# Substitutions in an antibody Fv modelled against a bacterial NUDIX protein

The target was a bacterial NUDIX domain-containing protein, possibly a single domain of it, and the site spanned strands, loops and neighbouring helices.

Target sequence: MILEKQSVVLVHRPKYDDWSFPKGKLDGSESFRDAALREVEEETGLTCRLGRWLSDVQYVDAGGRQKVVRYWLMEVVGGDVAAHEPNAEIDAVEWVPIEGAAERLTHDLDRKLLAMVK

Starting heavy and light variable domains: VH: EVQLVQSGAEVKKPGASVKVSCKASGYTFTDSWIHWVRQAPGQGLEWIGGILLDDGPTKYRRKFQGRVTMTADTSTSTVYMELSSLRSEDTAVYYCTRSEVGIFKIYLDYWGQGTLVTVSS VL: DVQVTQSPSSLSASVGDRVTITCRSSQSLLYGRYYYSLSWYLHKPGKAPQLLIYGASTRASGVPDRFSGSGSGTDFTLTISSLQPEDFATYYCLQSVNGLRTFGQGTKVEIK

Computed backbone of the complex, before any changes:
Amino acid sequence: MILEKQSVVLVHRPKYDDWSFPKGKLDGSESFRDAALREVEEETGLTCRLGRWLSDVQYVDAGGRQKVVRYWLMEVVGGDVAAHEPNAEIDAVEWVPIEGAAERLTHDLDRKLLAMVK
Amino acid sequence: EVQLVQSGAEVKKPGASVKVSCKASGYTFTDSWIHWVRQAPGQGLEWIGGILLDDGPTKYRRKFQGRVTMTADTSTSTVYMELSSLRSEDTAVYYCTRSEVGIFKIYLDYWGQGTLVTVSS
Amino acid sequence: DVQVTQSPSSLSASVGDRVTITCRSSQSLLYGRYYYSLSWYLHKPGKAPQLLIYGASTRASGVPDRFSGSGSGTDFTLTISSLQPEDFATYYCLQSVNGLRTFGQGTKVEIK
């Protein structure tokens, strides 16, 4: 979760037509921390520094598979969401004020995560 | 050519369920959302929900959660919408409509012919 | 919830008139850098709705040039530059910014 001045960064996936926090998958023997920073930059164009750990979130995806996602707070140290090029995985990246983010988020699990930083 | 063909008109009693079908042709069925939109007499268009094909998620407007179920049969390229616990205010024409999967493809480009569902005692 | 309000609710016009319909959203419909998640539909009794405009301003395939869309942020306009007999219908805007869909209440364009 990228947080700055009472706004969070959300990403949109065109396939699922959903808004969520930026996240990604482990690659090889990569640590969760390194994967989180790499995937966030790939998805948003933002270079970040990890803050505190927030939570592990479990859910069942559309295909019936169990998913575990580990979340941290992140601070922006470089980049700009305006530089993100729309693609088939992420077609929009936006700063959303925290007071409006719950309505923009698609999934209840993400709304619960958002409540942890208010 | 993209076509969405819906099942025929239905007459139901209050408390019953209705299941409307929408058969898709002319495109890759598994690369799209199918949405359902209704219009009651004298009212505007109302979005009910949608399903991502093939085994993707469903989305329902909160008003319909608990009463609506959307399913698909990939082998027949058909989507079904089932609405339960019918009331007279559920009398409407029900449309299926497509949204492609793709960058900025979030509009409803092709529509079925509509299915009249009448709920009366 | 993202709310969408159309104005006017109805209007009477003659063939050849310029018609303007507005759609206002409770939230910005900006989607990415420059895309607006607003679309316009035409609906005639006994027929399926028809997509006219997407992305606030892009005409769908086969839609005549007399239809145009404009606007940004929360305020959007559909314009029919010279009304034709086949244009008497109800028009709806649709927001899709948040993964849900909300139609405006509709604008009925009637012959005078």

Residues were numbered sequentially along each chain. The starting heavy chain met target Lys15, Tyr16 and Asp17, and a second patch comprising Pro86, Asn87 and Asp91. The light chain's contacts included target His12, Trp19, Glu94 and Glu103. All structures were computer-generated, and effects on binding were predicted from them rather than measured. Each mutant was built from and compared with the best design so far, and only improvements were carried forward.

## Heavy Asp55Tyr and Pro57Arg

With tyrosine in place of heavy Asp55 and arginine in place of heavy Pro57, predicted binding deteriorated sharply. The proline had rested against target Tyr16, whereas the aspartate had no stable contact. The mutant could not be placed reliably on the target. Losing the compact proline ring may have mattered, but the two effects were inseparable.

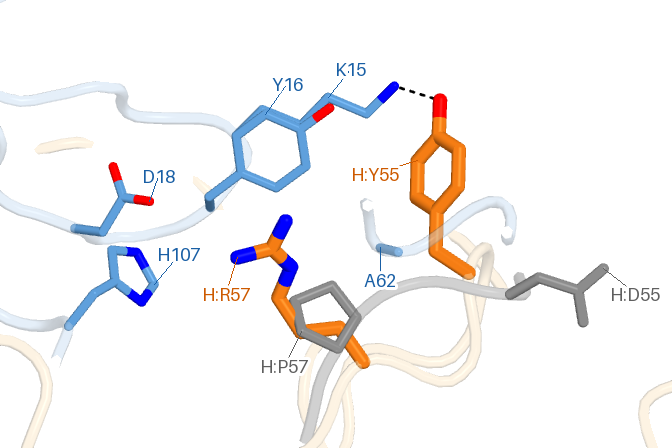
Heavy Asp55Tyr and Pro57Arg near target Lys15 and Tyr16, with old side chains gray, new ones orange and target residues blue. These views use one predicted model apiece and draw its polar contacts as dashes; the discussion ignores those that don't recur across predictions.

## Heavy Trp33Tyr and light Gln27His

Given tyrosine in place of heavy Trp33 and histidine in place of light Gln27, the Fv was predicted to bind far more weakly. The tryptophan had hydrogen-bonded to the backbone of target Lys15 while lying against Tyr16 and Asp17, and the glutamine had hydrogen-bonded to target Glu103. No dependable complex emerged to show which interactions were lost.

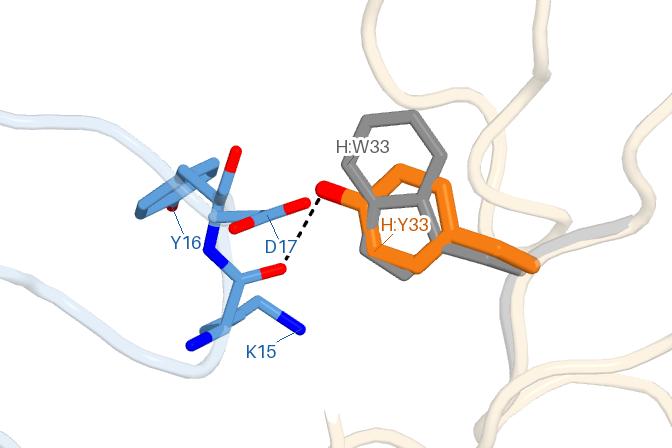
Heavy Trp33Tyr beside target Lys15, Tyr16 and Asp17.

## Light Val97Lys and Arg101Lys

Introducing lysine in place of both light Val97 and light Arg101 left predicted binding about the same, and neither was kept. Position 97 lost its backbone hydrogen bond to target Trp19 and brought positive charge near target Arg104, while position 101 lost its salt bridge to target Asp17. A new hydrogen bond from light Asn98 to target Arg104 may have compensated.

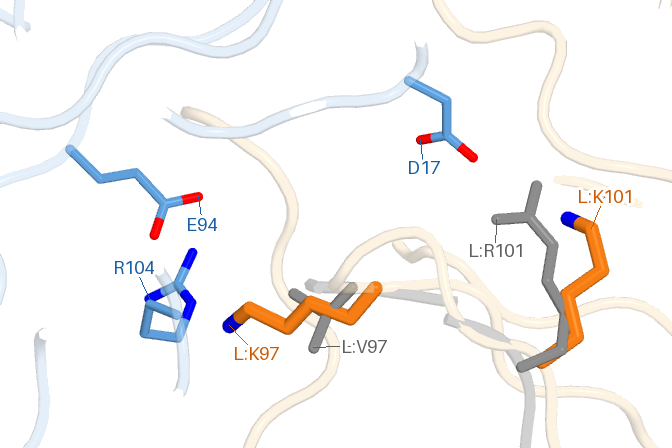
Light Val97Lys and Arg101Lys with target Asp17, Glu94 and Arg104.

## Heavy Leu52Pro and Gly102Glu

The form with proline in place of heavy Leu52 and glutamate in place of heavy Gly102 was predicted to grip far less tightly. The leucine had packed against target Lys15 and Tyr16, and the glycine had grazed target Pro14 and Asp91. Proline could have distorted the backbone, or glutamate repelled Asp91, but the modelled complex was too uncertain to tell.

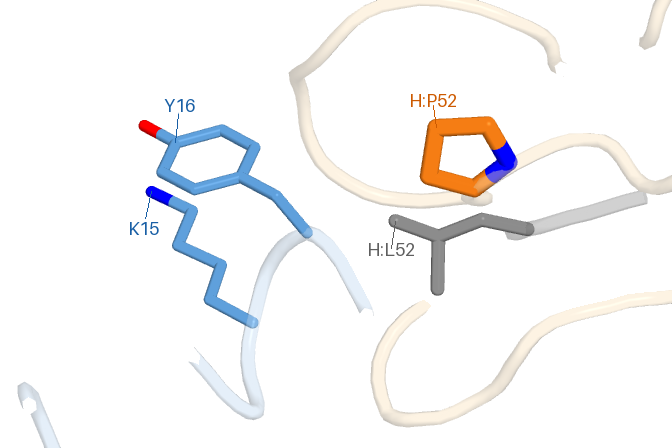
Heavy Leu52Pro beside target Lys15 and Tyr16.

## Light Gly32Tyr, Gly99Arg and Arg101Gln

For tyrosine in place of light Gly32, arginine in place of light Gly99 and glutamine in place of light Arg101, the prediction was severe impairment. No convincing binding mode was found. The Gly32 backbone had hydrogen-bonded to target Glu94, and Gly99 had brushed target Asp17 and Trp19. Large side chains may have crowded these positions, while neutral glutamine could not preserve the Asp17 salt bridge.

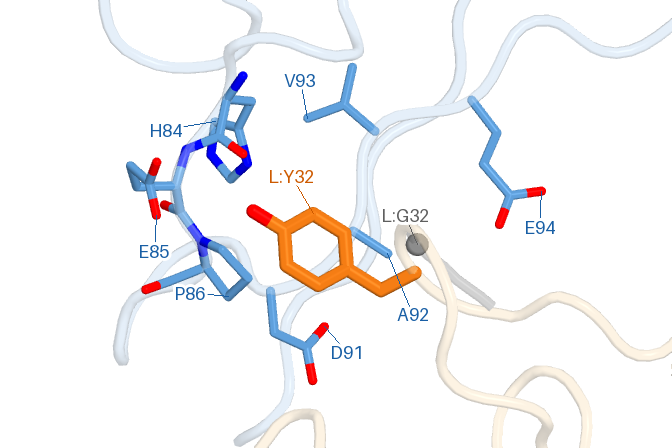
Light Gly32Tyr, superimposed on the earlier design's pose, near target Asp91, Ala92 and Glu94.

## Light Val97Tyr and Asn98Leu

With tyrosine in place of light Val97 and leucine in place of light Asn98, predicted binding remained comparable, so the starting design stood. Both new side chains packed against target Arg104; the tyrosine also hydrogen-bonded to it, and the leucine met target Trp19. These gains were perhaps offset by lost hydrogen bonds to target Trp19 and Glu103.

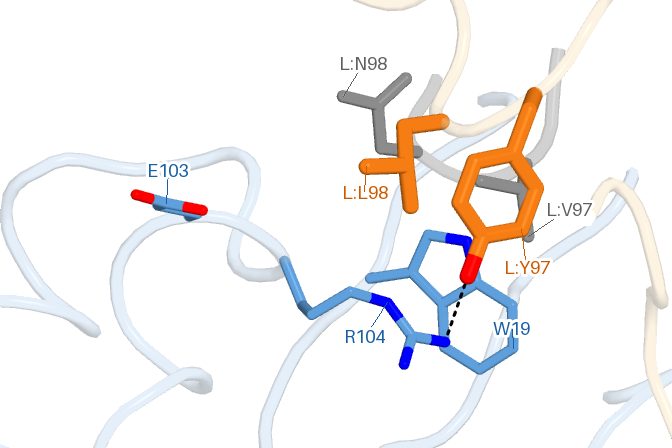
Light Val97Tyr and Asn98Leu with target Trp19, Glu103 and Arg104.

## Heavy Trp33Tyr and Pro57Asp, light Asn98Met

Given tyrosine in place of heavy Trp33, aspartate in place of heavy Pro57 and methionine in place of light Asn98, the Fv was expected to bind much more weakly. Its position on the target was unresolved. Both original heavy residues had leaned on target Tyr16, whereas the asparagine made only glancing contacts, suggesting that disturbed packing around that ring contributed.

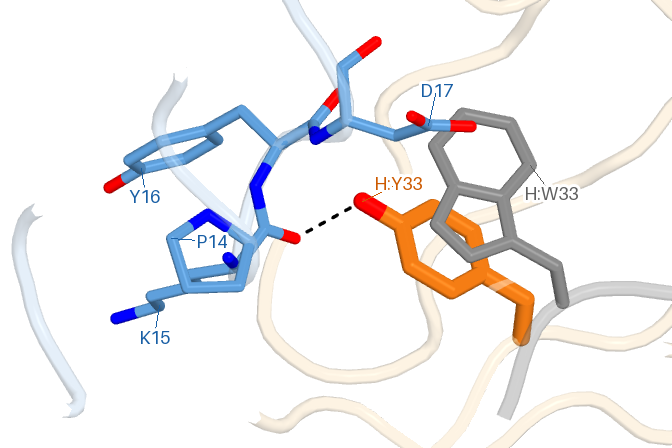
Heavy Trp33Tyr alongside target Pro14 to Asp17.

## Heavy Leu52Thr and Ile103Val, light Arg33Lys

Introducing threonine in place of heavy Leu52, valine in place of heavy Ile103 and lysine in place of light Arg33 greatly lowered predicted binding. On the target, the leucine had contacted Lys15 and Tyr16, the isoleucine Pro86, Asn87 and Asp91, and the arginine had hydrogen-bonded to the Ala82 backbone. All three side chains became smaller, but without a trustworthy complex none could be singled out.

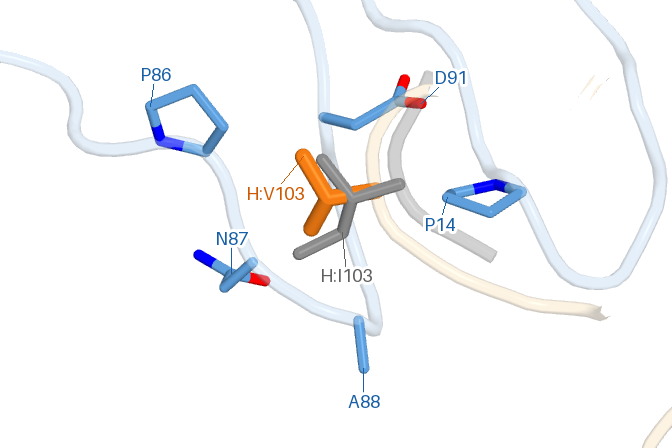
Heavy Ile103Val near target Pro86, Asn87 and Asp91.

## Heavy Ile103Val, light Tyr31Met and Tyr34Lys

The form with valine in place of heavy Ile103, methionine in place of light Tyr31 and lysine in place of light Tyr34 was predicted to grip far more tightly, and became the best design so far. Valine preserved the packing against target Pro86, Asn87 and Asp91. Methionine still lay against target His12 and Trp19, but gave up the tyrosine's hydrogen bonds to His12 and Asp91 and its packing against Asp91 and Ala92. Light position 34 had no stable contact in either form.

These contacts did not explain the gain. Flexible methionine may have fitted the aromatic rings better, or lysine may have complemented the site's acidic residues from a distance.

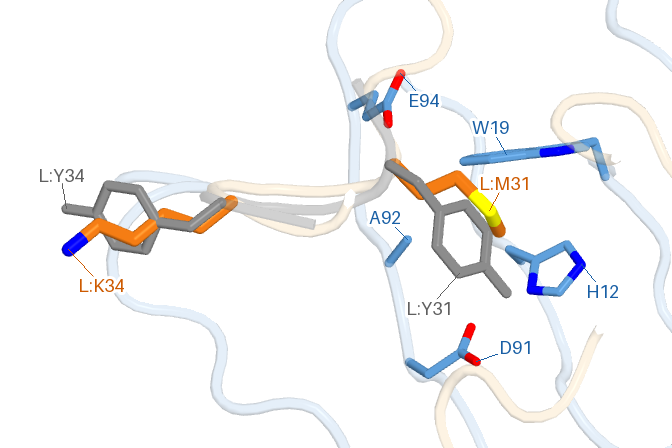
Light Tyr31Met and Tyr34Lys with target His12, Trp19, Asp91 and Glu94.

## Heavy Pro57Val and light Arg101Asn

For valine in place of heavy Pro57 and asparagine in place of light Arg101, the computed verdict was impairment. Valine still touched target Tyr16, and heavy Asp54 and Asp55 gained polar contacts with target Lys15 and Tyr16, respectively. Target Asp17, however, lost its salt bridge to light position 101 and its packing against heavy Trp33. The double-lysine mutant had tolerated both losses, so they were at most a partial explanation.

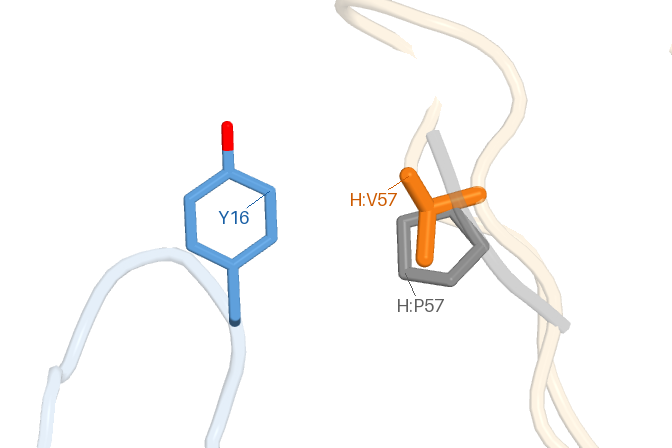
Heavy Pro57Val beside target Tyr16.

## Heavy Trp33Glu and light Gly99Lys

With glutamate in place of heavy Trp33 and lysine in place of light Gly99, predicted binding deteriorated steeply, and no reliable complex was obtained. Glutamate replaced a broad aromatic surface with negative charge where target Asp17 had lain, plausibly causing repulsion. The lysine may also have lacked room near target Trp19.

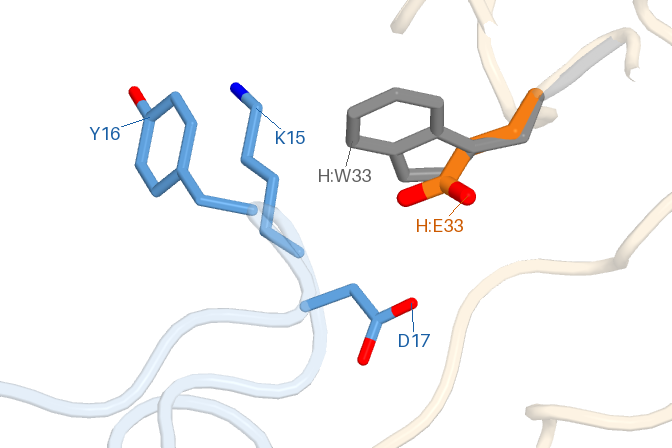
Heavy Trp33Glu, superimposed on the earlier design's pose, with target Lys15, Tyr16 and Asp17.

## Heavy Trp33Tyr and Val103Lys

Given tyrosine in place of heavy Trp33 and lysine in place of heavy Val103, the Fv was predicted to bind far more weakly. Tyrosine hydrogen-bonded to the backbones of target Lys15 and Tyr16 but no longer packed against Tyr16, while lysine kept the valine's partners. The lost aromatic packing was one possible cost, and partial burial of the lysine's charge another.

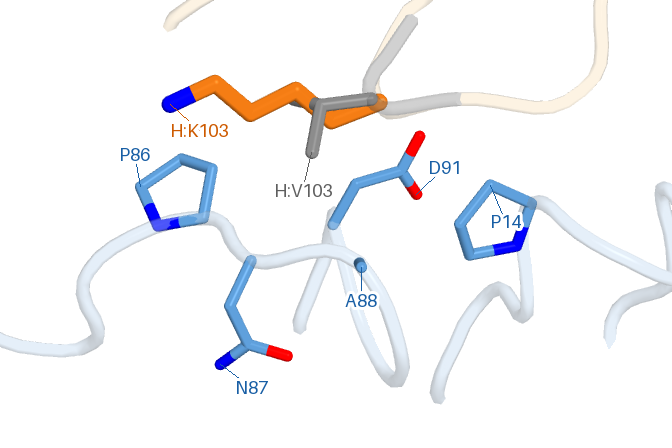
Heavy Val103Lys near target Pro86, Asn87 and Asp91.

## Light Gly32Leu, Val97Ala and Gly99Ala

Introducing leucine in place of light Gly32 and alanine in place of both light Val97 and light Gly99 sharply lowered predicted binding. The mutant's placement was uncertain. Positions 32 and 97 had bound target Glu94 and Trp19, respectively, through their backbones. Since position 97 had accepted other residues, the loss of glycine's small size or flexibility seemed the likelier cause.

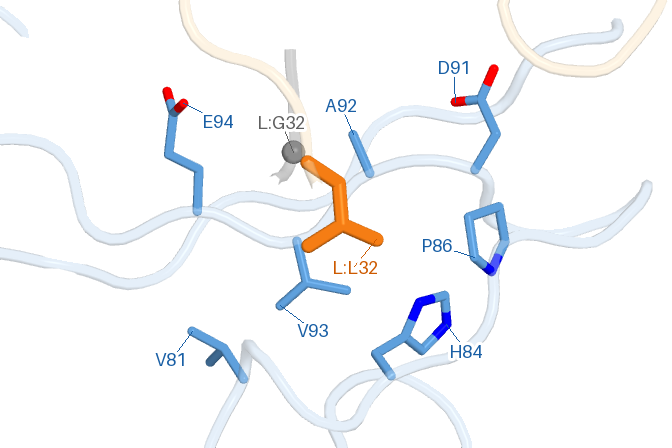
Light Gly32Leu near target Asp91, Ala92 and Glu94.

## Heavy Trp33Leu and Phe104Tyr

The form with leucine in place of heavy Trp33 and tyrosine in place of heavy Phe104 was expected to grip much less tightly, and gave no credible binding mode. Leucine's side chain could not hydrogen-bond to the backbone of target Lys15. The phenylalanine had nestled against target Pro86 and Asp91, where an added hydroxyl may have fitted poorly.

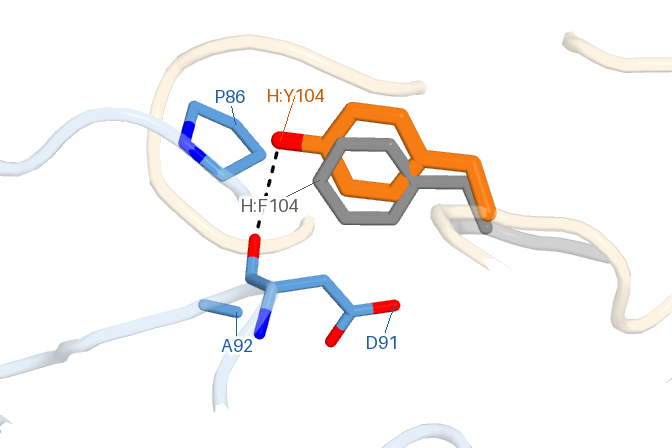
Heavy Phe104Tyr beside target Pro86, Asp91 and Ala92.

## Light Gly32Lys and Asn98Gln

For lysine in place of light Gly32 and glutamine in place of light Asn98, the prediction was severe impairment, with no well-defined complex. Lysine might have attracted target Glu94, yet this mutant fared like those carrying tyrosine or leucine there. Because position 98 had tolerated leucine, the pattern suggested a need for glycine at position 32.

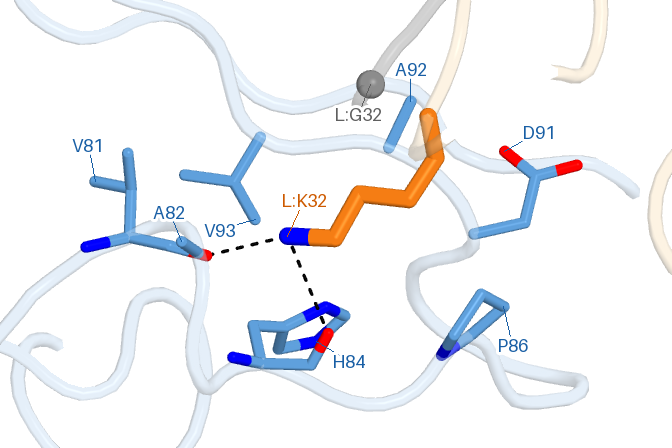
Light Gly32Lys near target Ala82, His84 and Asp91.

## Heavy Leu108Phe and light Val97Arg

With phenylalanine in place of heavy Leu108 and arginine in place of light Val97, predicted binding improved, and both entered the best design so far. Unlike the earlier lysine, arginine kept the backbone hydrogen bond to target Trp19 and formed a salt bridge with target Glu94. This may have outweighed its proximity to target Arg104 and the loss of heavy Trp33 packing against target Asp17. Heavy position 108 made no stable contact before or after, although an indirect contribution remained possible.

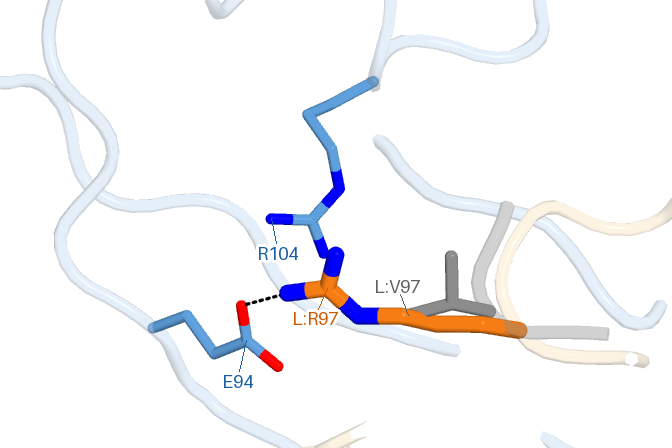
Light Val97Arg with target Glu94 and Arg104.

## Heavy Leu52Gln, Val103His and Phe104Arg

Given glutamine in place of heavy Leu52, histidine in place of heavy Val103 and arginine in place of heavy Phe104, the Fv was predicted to bind far more weakly. Glutamine traded packing for a hydrogen bond to the backbone of target Lys15, and histidine gained one to target Asp91. Arginine, however, only skimmed Asp91, losing the phenylalanine's packing and backbone hydrogen bond. Heavy Trp33 also lost its hydrogen bond, and heavy Pro57 its contact with target Tyr16. The new polar contacts apparently could not repay these losses.

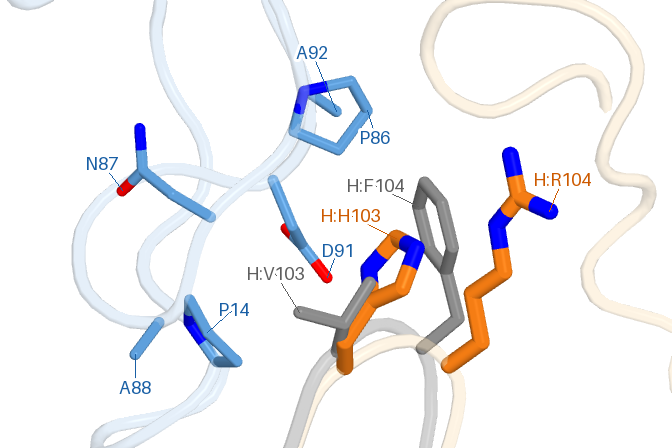
Heavy Val103His and Phe104Arg near target Pro86, Asn87 and Asp91.

## The final design and what the predictions favored

The best design overall carried heavy Val103 and Phe108 with light Met31, Lys34 and Arg97. It was predicted to bind far better than the starting design, and its interface was modelled with moderate confidence.

Final sequences: VH: EVQLVQSGAEVKKPGASVKVSCKASGYTFTDSWIHWVRQAPGQGLEWIGGILLDDGPTKYRRKFQGRVTMTADTSTSTVYMELSSLRSEDTAVYYCTRSEVGVFKIYFDYWGQGTLVTVSS VL: DVQVTQSPSSLSASVGDRVTITCRSSQSLLMGRKYYSLSWYLHKPGKAPQLLIYGASTRASGVPDRFSGSGSGTDFTLTISSLQPEDFATYYCLQSRNGLRTFGQGTKVEIK

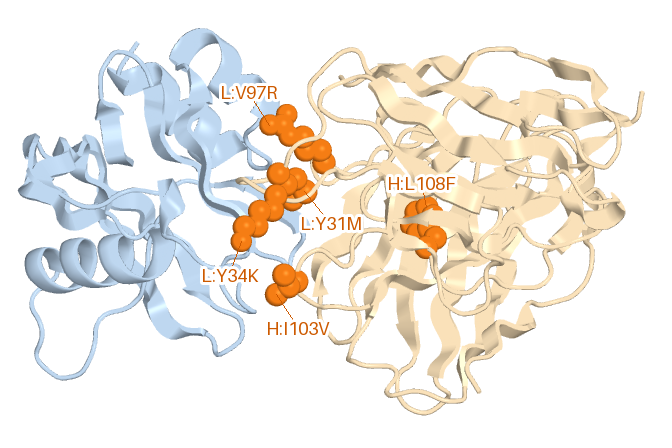
The final complex, with the target pale blue, the binder pale orange and side chains differing from the start as orange spheres.

The predictions favored aromatic and nonpolar packing around target Lys15 and Tyr16, supplied by heavy Trp33, Leu52, Pro57 and Val101, with heavy Lys59 and light Arg101 countering the charge of target Asp17. The target patch around Pro86 and Asp91 suited a compact aliphatic residue at heavy 103 and phenylalanine at heavy 104. In the light chain, the favored combination placed flexible, nonpolar Met31 against target His12 and Trp19, with the Gly32 backbone and the long, basic Arg97 engaging target Glu94.

The predictions argued against replacing heavy Trp33 or Leu52, adding side chains at light Gly32 or Gly99, and trading close packing for polar contacts. Because every mutant combined substitutions, each of these preferences remained an inference.